Substitution series on a minibinder against a metallo-beta-lactamase domain-containing protein

Target, from a Gammaproteobacteria bacterium: MFSGDTTTNDGLWNTLNNKPPFDMLIVEAAFSDADRELSIASRHYCPELLAADLLKLAHRPKIYLTHPKPGDEDTIFTECRAHLSGYDLHRLCAGDSFTL

Starting binder, 70 residues: GRPKAVVIEFDDRKGEINIYRIDANGNIEKEVLPYPPADYSYDYDTRESISFEKNADGTVTITASEVKLQ

Co-folded model of the target and the binder:
């Protein structure tokens, strides 16, 4: 099988898919969808792009979103909930911590 | 066993994707993938970081923070 797709993050999702399931995924959602061009230029996710890429993940861990652009935190999380409605989605704000 | 976690960090300054795997025993392993080349330095004067602390009782604390650079 070969892929005709060019994506910046295929290696990431492939390596996660090739390992056993895990319980928690912590990943950034750094920009709002309004900042999509900045998201692309800086290579950091906005909610629409994160959701598109999460379709590539074969596993279904709990998803923890982190490191939103300051001032846009509520917007980013709201947009993530809209795009990722089928996921077990959690917000992890700057300054928050948790213990495994 | 404890929950297994994966933390993904996009380091556009180093051109790396860092994958941190925390296993059920609290061991932390790092995998580094190449980041496709892009010479756009588009910096909002922020840098995201995730810190890890292995505690005396064997647990791992994960802290999300924002670090402003330069």
């Amino acid at each position: 099988m070969f892929s005709g797709d060019t994506t910046t993050n295929d290696g990431l999702w492939n390596t996660l898919n090739n390992k056993p399931p895990f319980d928690m995924l912590i990943v950034e959602a750094a920009f709002s969808d309004a900042d999509r061009e900045l998201s692309i230029a800086s290579r950091h996710y906005c909610p629409e792009l994160l959701a598109a890429d999460l379709l590539k993940l074969a596993h279904r861990p709990k998803i923890y979103l982190t490191h939103p652009k300051p001032g846009d935190e509520d917007t980013i999380f709201t947009e993530c909930r809209a795009h990722l409605s089928g996921y077990d989605l959690h917000r992890l704000c700057a300054g928050d911590s948790f213990t495994l | 066993g404890r929950p297994k976690a994966v933390v993904i960090e996009f380091d556009d300054r180093k051109g790396e994707i860092n994958i941190y795997r925390i296993d059920a025993n609290g061991n932390i392993e790092k995998e580094v993938l190449p980041y496709p080349p892009a010479d756009y330095s588009y910096d909002y004067d922020t840098r995201e970081s995730i810190s890890f602390e292995k505690n005396a009782d064997g647990t791992v604390t994960i802290t999300a923070s924002e670090v402003k650079l330069q």

The site centred on two target strands. Binder strand 1 paired with the target backbone from Asp23 to Ile26, and binder strand 5 with the stretch from Gly95 to Leu100. Side chains from binder strands 1 to 3 covered the target helix bearing Leu12 and Thr15, while a long binder loop lay against target Leu38 and Arg43. All structures and binding effects here were computed, not measured.

1. The Ile8→Met and Ile50→Val substitutions were predicted to spare affinity for the target. On strand 1, Met8 kept the isoleucine's contacts with target Leu12, Leu25 and Val27 and also reached Trp13 and Leu16. Binder position 50, on strand 4, only grazed the target with either side chain. The wider hydrophobic contact brought no net gain, and the starting design remained the template, the best design so far on which each step was built.

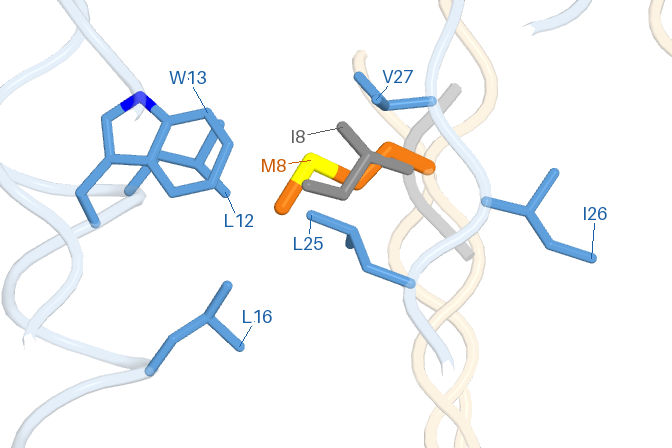
Ile8→Met beside target Leu12, Trp13, Leu16, Leu25 and Val27, with the old side chain gray, the new one orange and target residues blue. Each close-up shows one of several predicted models, with close polar atoms joined by dashes; the discussion ignores those that don't recur across predictions.

2. Summary for Ile8→Tyr with Ala64→Phe: a predicted setback. Tyr8 gave up target Leu25 and met Tyr45 instead. On strand 5, Phe64 spread onto target Ile26 and Phe98, while binder Ile62 lost its contact with Ile26. The rings may have crowded existing packing, though neither was tested alone. The template was unchanged.

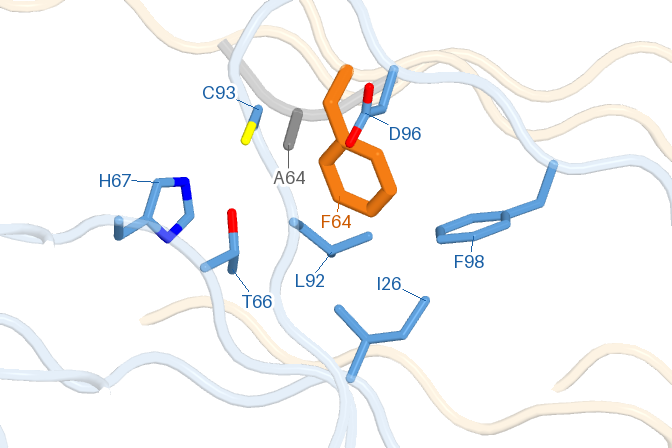
Ala64→Phe among target Ile26, Thr66, Leu92 and Phe98.

3. With Val6→Arg and Thr61→Ser installed, the design was modelled as an equivalent binder. Arg6 preserved the backbone pairing of strand 1 and lay against target Leu16 and Phe22, plausibly through its aliphatic stem, but left Leu25. On strand 5, Ser61 lost the hydrogen bond to target Thr99. Neither substitution was carried forward.

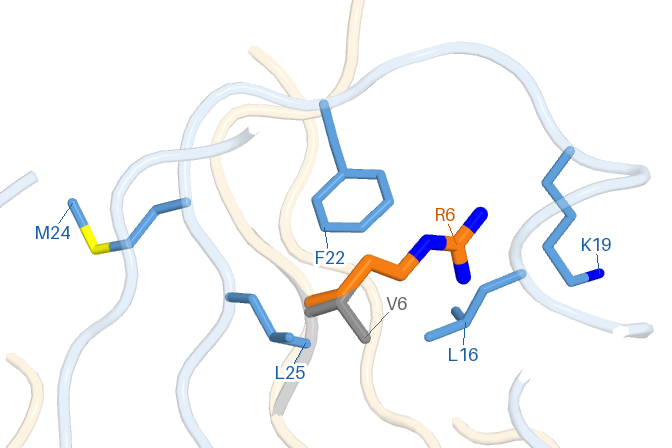
Val6→Arg near target Leu16, Lys19, Phe22 and Leu25.

4. The predicted affinity conferred by Tyr44→Trp and Ala64→Asn exceeded that of the template. In the long loop, Tyr44 had only brushed target Lys69, whereas the larger indole lay against Ala30, Phe31, His67, Lys69 and Pro70. Asn64 retained the alanine's contacts and added hydrogen bonds to the backbone of target Leu92 and Cys93. Newly buried surface, an amide well matched to nearby backbone, or both could account for the gain. This design became the template.

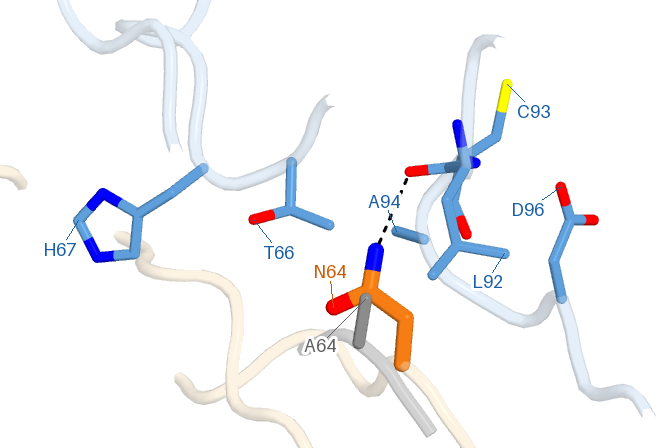
Ala64→Asn beside target Thr66, Leu92, Cys93 and Asp96.

5. The Ile8→Val and Gly26→Asn substitutions left computed affinity about the same. The shorter Val8 held target Leu12 but no longer reached Leu16 or Leu25. On strand 3, Asn26 hydrogen-bonded to the backbone of target Leu100, where glycine had made no lasting contact. The effects may have cancelled, or both may have been small. The step 4 template stayed.

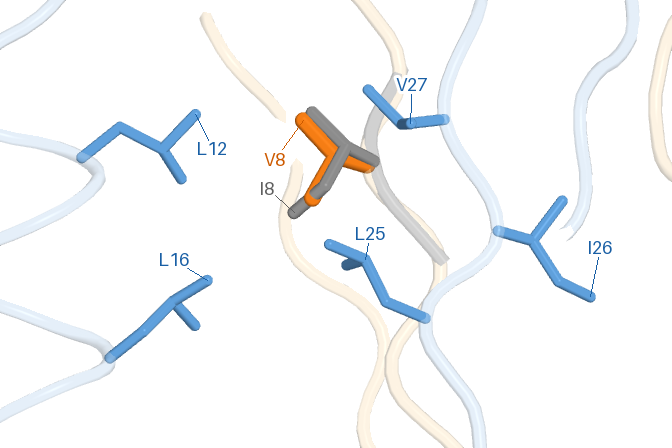
Ile8→Val facing target Leu12, Leu16, Leu25 and Val27.

6. Summary for Pro3→Leu, Gly15→Arg and Arg21→Ile: a predicted improvement. Pro3 had rested on target Asp23; Leu3 packed against Pro20 and Phe22 and made backbone hydrogen bonds with Pro21 and Asp23. Unlike proline, leucine has a backbone NH, which may have helped extend the pairing ahead of strand 1. On strand 2, Ile21 settled against target Lys19, which the like-charged arginine had scarcely touched. Arg15 put a positive charge near target Arg43, an unlikely source of benefit. All three entered the new template, their separate effects unresolved.

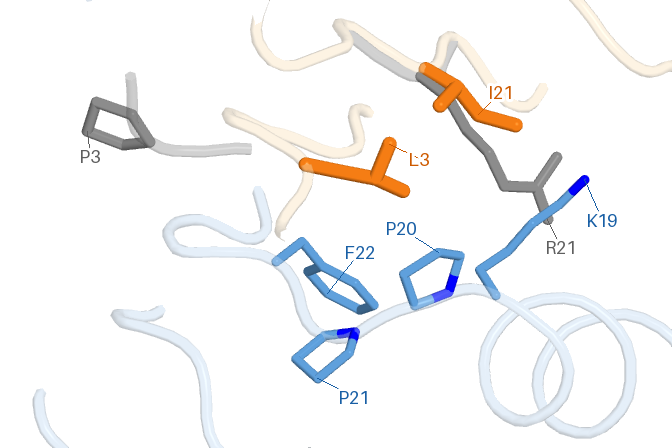
Pro3→Leu and Arg21→Ile with target Lys19, Pro20, Pro21 and Phe22, the old binder overlaid on the new pose.

7. With Asp12→Tyr, Glu31→Gly and Tyr42→Glu installed, the design was predicted to be an inferior binder. Loop residue Tyr12 still touched target His44 but lacked the aspartate's hydrogen bond. Gly31 removed the salt bridge from strand 3 to target Lys19, and Glu42 abandoned the long loop's contacts with target Phe31 and Leu38. Any of these losses could have contributed, and the template was retained.

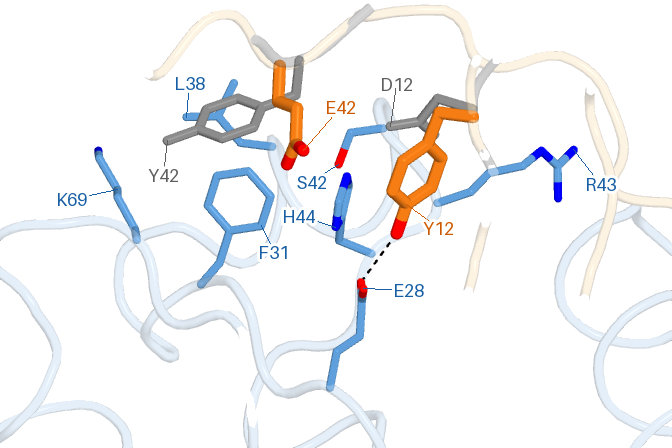
Tyr42→Glu and Asp12→Tyr near target Phe31, Leu38, Arg43 and His44.

8. The modelled affinity conferred by Arg2→Trp, Pro36→Ser and Asn64→Phe trailed that of the template. Near the N-terminus, Trp2 lost the salt bridge to target Asp23 and the hydrogen bond to the Phe22 backbone. In the long loop, Ser36 traded packing on target Thr8 and Arg43 for a backbone hydrogen bond to Arg43. Phe64 again reached target Ile26 and Phe98, at the price of the amide's bonds to Leu92 and Cys93. The added aromatic contact apparently failed to repay these losses, and nothing was kept.

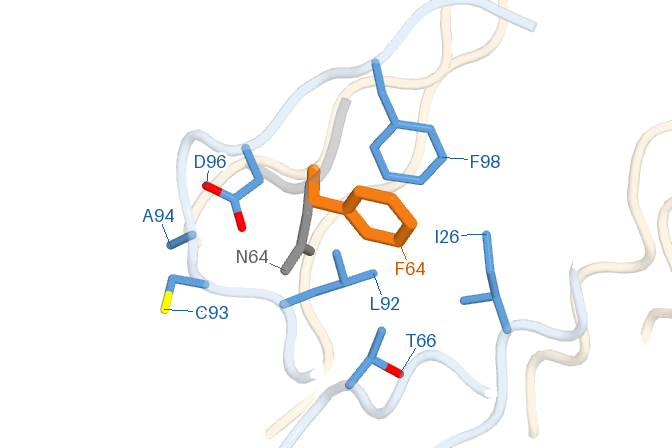
Asn64→Phe among target Ile26, Thr66, Leu92, Cys93 and Phe98.

9. The Leu3→Glu, Lys4→Gln and Glu48→Arg substitutions severely compromised predicted affinity. The pose shifted: Glu3 made no stable contact, and Gln4 lost the backbone pairing with target Asp23 and Met24 as well as the bond to Leu100. On strand 4, Arg48 still touched target His67 but no longer hydrogen-bonded to its backbone. A carboxylate probably suited neither the nonpolar target Pro20 and Phe22 nor the acidic Asp23, although the shift made individual effects hard to separate. The design was dropped.

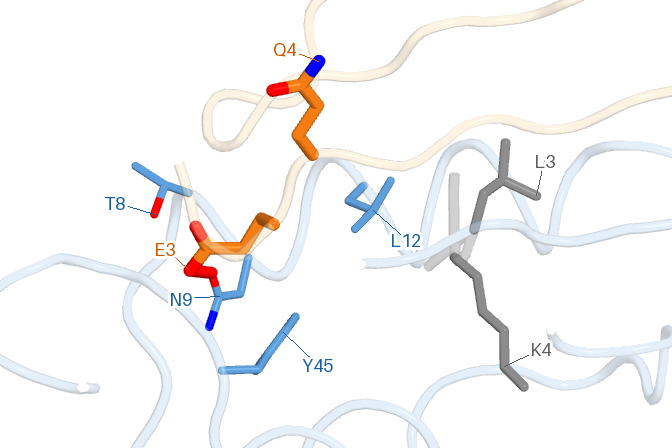
Leu3→Glu and Lys4→Gln with target Thr8, Asn9, Leu12 and Tyr45, the old binder overlaid on the new pose.

10. Summary for Arg2→Phe, Ile19→Tyr and Tyr42→Trp: a computed setback. Phe2 kept only the contact with target Pro21, forfeiting the polar links to Phe22 and Asp23. On strand 2, Tyr19 gained target Leu16 as binder Ile8 lost it, suggesting competition for the same surface. Trp42 held target Phe31 but not Leu38, and binder Trp44 came off target His67. The template stood.

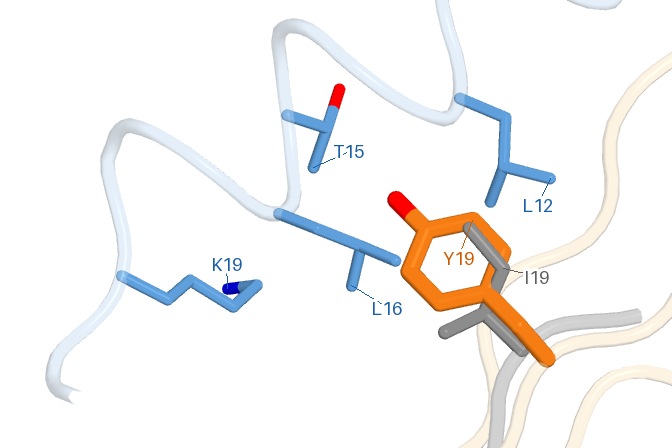
Ile19→Tyr against target Leu12, Thr15, Leu16 and Lys19.

11. With Ile21→Met, Tyr35→Leu and Asn64→Gln installed, the design was expected to bind less well. Met21 packed against target Lys19 as isoleucine had. In the long loop, Leu35 lacked the tyrosine hydroxyl and lost both the hydrogen bond and the packing with target Arg43. The longer Gln64 bonded to target Thr66 instead of the Leu92 and Cys93 backbone. The latter two changes seemed the likelier causes, and none was adopted.

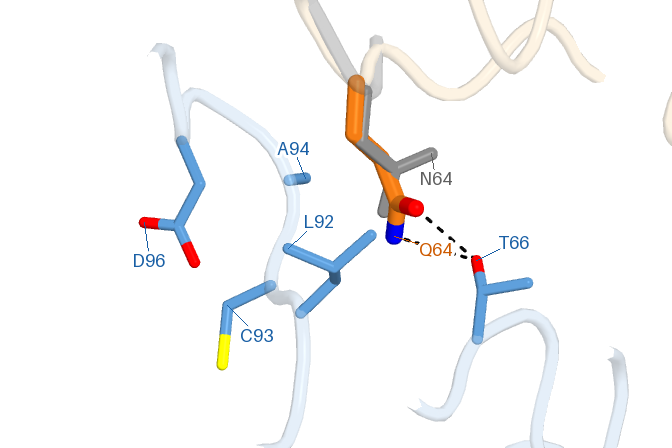
Asn64→Gln beside target Thr66, Leu92, Cys93 and Asp96.

12. The predicted affinity conferred by Ile8→Tyr and Glu31→Gln fell short of the template's. Tyr8 exchanged target Leu16 and Leu25 for Trp13 and Tyr45, while binder Phe10 lost its contact with Tyr45. Neutral Gln31 could not sustain the salt bridge to target Lys19. The result echoed steps 2 and 7, consistent with a cost from the ring, the missing charge or both. Both were discarded.

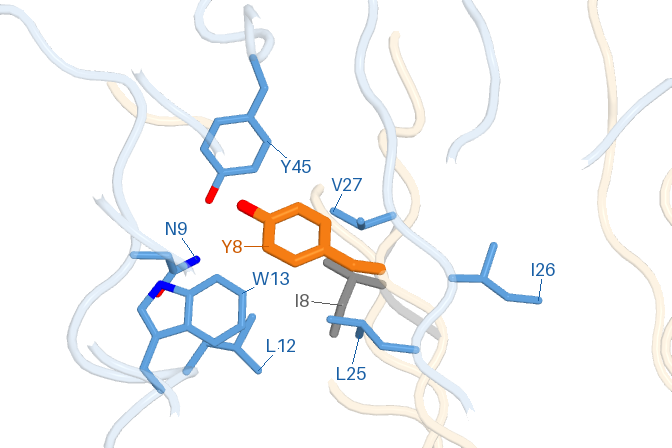
Ile8→Tyr among target Leu12, Trp13, Leu25, Val27 and Tyr45.

13. The Tyr40→Gln and Tyr42→Ala substitutions preserved modelled affinity. In the long loop, Gln40 kept the backbone hydrogen bond with target Ala41 and picked up Leu38, which Ala42 had released. Ala42 still touched target Phe31. Neither ring therefore appeared essential, at least in this combination, but the template was not replaced.

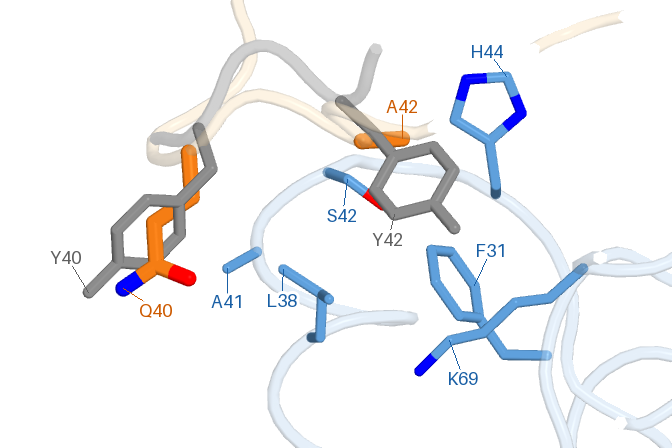
Tyr40→Gln and Tyr42→Ala near target Phe31, Leu38 and Ala41.

14. Summary for Lys4→Glu, Phe10→Leu and Leu33→Phe: a predicted setback. Glu4 maintained the strand pairing but lost its hold on target Leu100, and its negative charge may have been unwelcome near Asp23. Further along strand 1, Leu10 touched target His44 in place of Tyr45. On strand 3, Phe33 covered more of the target helix, adding Gly11 and Thr15, without rescuing the combination. The template was kept.

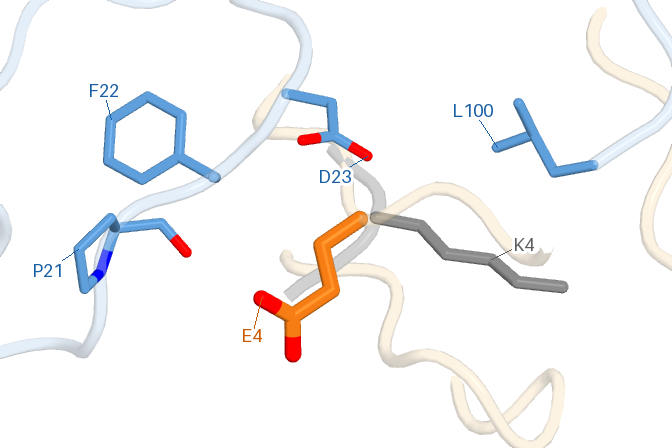
Lys4→Glu beside target Pro21, Phe22, Asp23 and Leu100.

15. With Ala38→Arg and Asp39→Ile installed, the design was computed to be a weaker binder. In the long loop, Arg38 kept target Ser42 and added Arg43, while Ile39 reproduced the aspartate's contacts with target Ala41. Repulsion between the arginines was possible, but binder Arg15 no longer sat close to target Arg43, so the contacts gave no clear explanation. The pair was set aside.

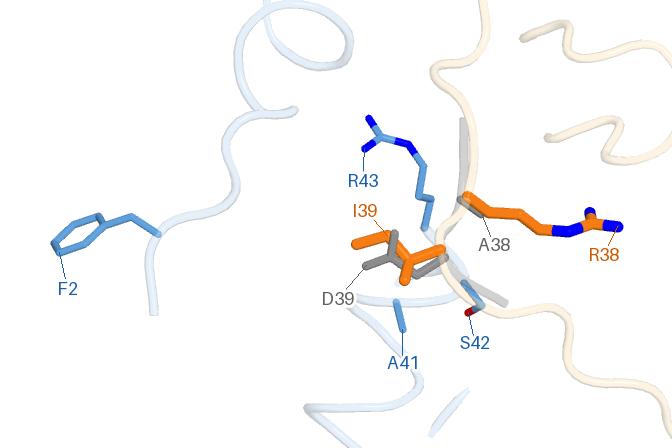
Ala38→Arg and Asp39→Ile along target Ala41, Ser42 and Arg43.

16. The predicted affinity conferred by Arg15→Met, Trp44→Phe and Ile62→Arg fell far below that of the template. Met15 made no lasting contact and removed the like charge near target Arg43. The smaller Phe44 touched target Phe31, Lys69 and Pro70 but lost Ala30, His67 and Pro68. On strand 5, Arg62 kept target Phe98 but lost Ile26 and Leu100. A charge in that hydrophobic patch and reduced coverage by the loop were both plausible causes. The template was unchanged.

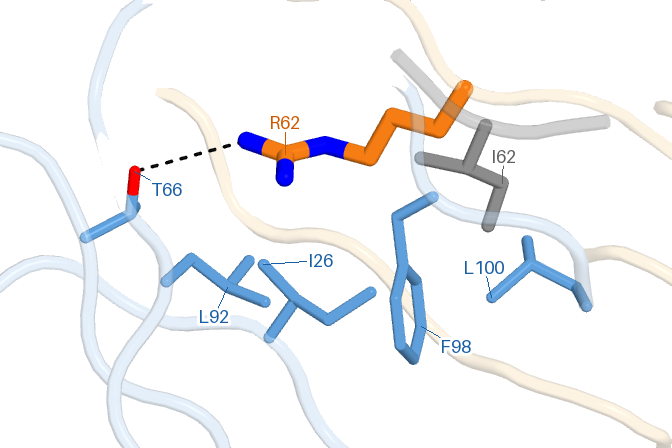
Ile62→Arg among target Ile26, Leu92, Phe98 and Leu100.

The best design was the step 6 template, carrying Pro3→Leu, Gly15→Arg, Arg21→Ile, Tyr44→Trp and Ala64→Asn. It was predicted to bind far better than the start, with a confidently modelled interface.

Final binder: GRLKAVVIEFDDRKREINIYIIDANGNIEKEVLPYPPADYSYDWDTRESISFEKNADGTVTITNSEVKLQ

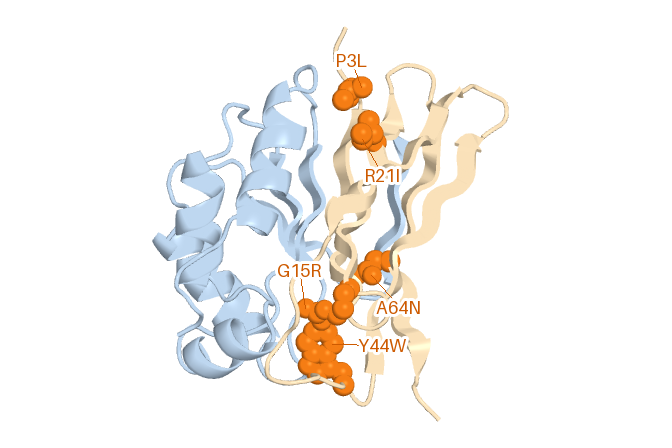
The final complex, with the target pale blue, the binder pale orange and side chains that differ from the start as orange spheres.

Overall, the predictions favored a binder that paired with both target strands and packed aliphatic side chains around them: Leu3 against target Pro20 and Phe22, Ile8 against target Leu12 and Leu25, and Ile62 against target Ile26, Phe98 and Leu100. Methionine and valine also appeared tolerable at binder position 8. The preferred design placed a broad aromatic, Trp44, on the target's His67 to Pro70 loop and a short amide, Asn64, at the target's Leu92 and Cys93 backbone. It also kept polar links from binder Arg2, Lys4, Glu31 and Tyr35 to target Asp23, Leu100, Lys19 and Arg43, respectively, with nonpolar binder Ile21 beside that lysine.

The predictions disfavored designs with aromatics at binder positions 2, 8 or 64, acids at 3 or 4, arginine at 62, a smaller ring at 44 or no negative charge at 31. Because every step combined substitutions, these preferences remained inferences. Extra hydrophobic contact was not enough by itself, and the designs predicted to improve added both packing and hydrogen bonds while leaving the strand pairing intact.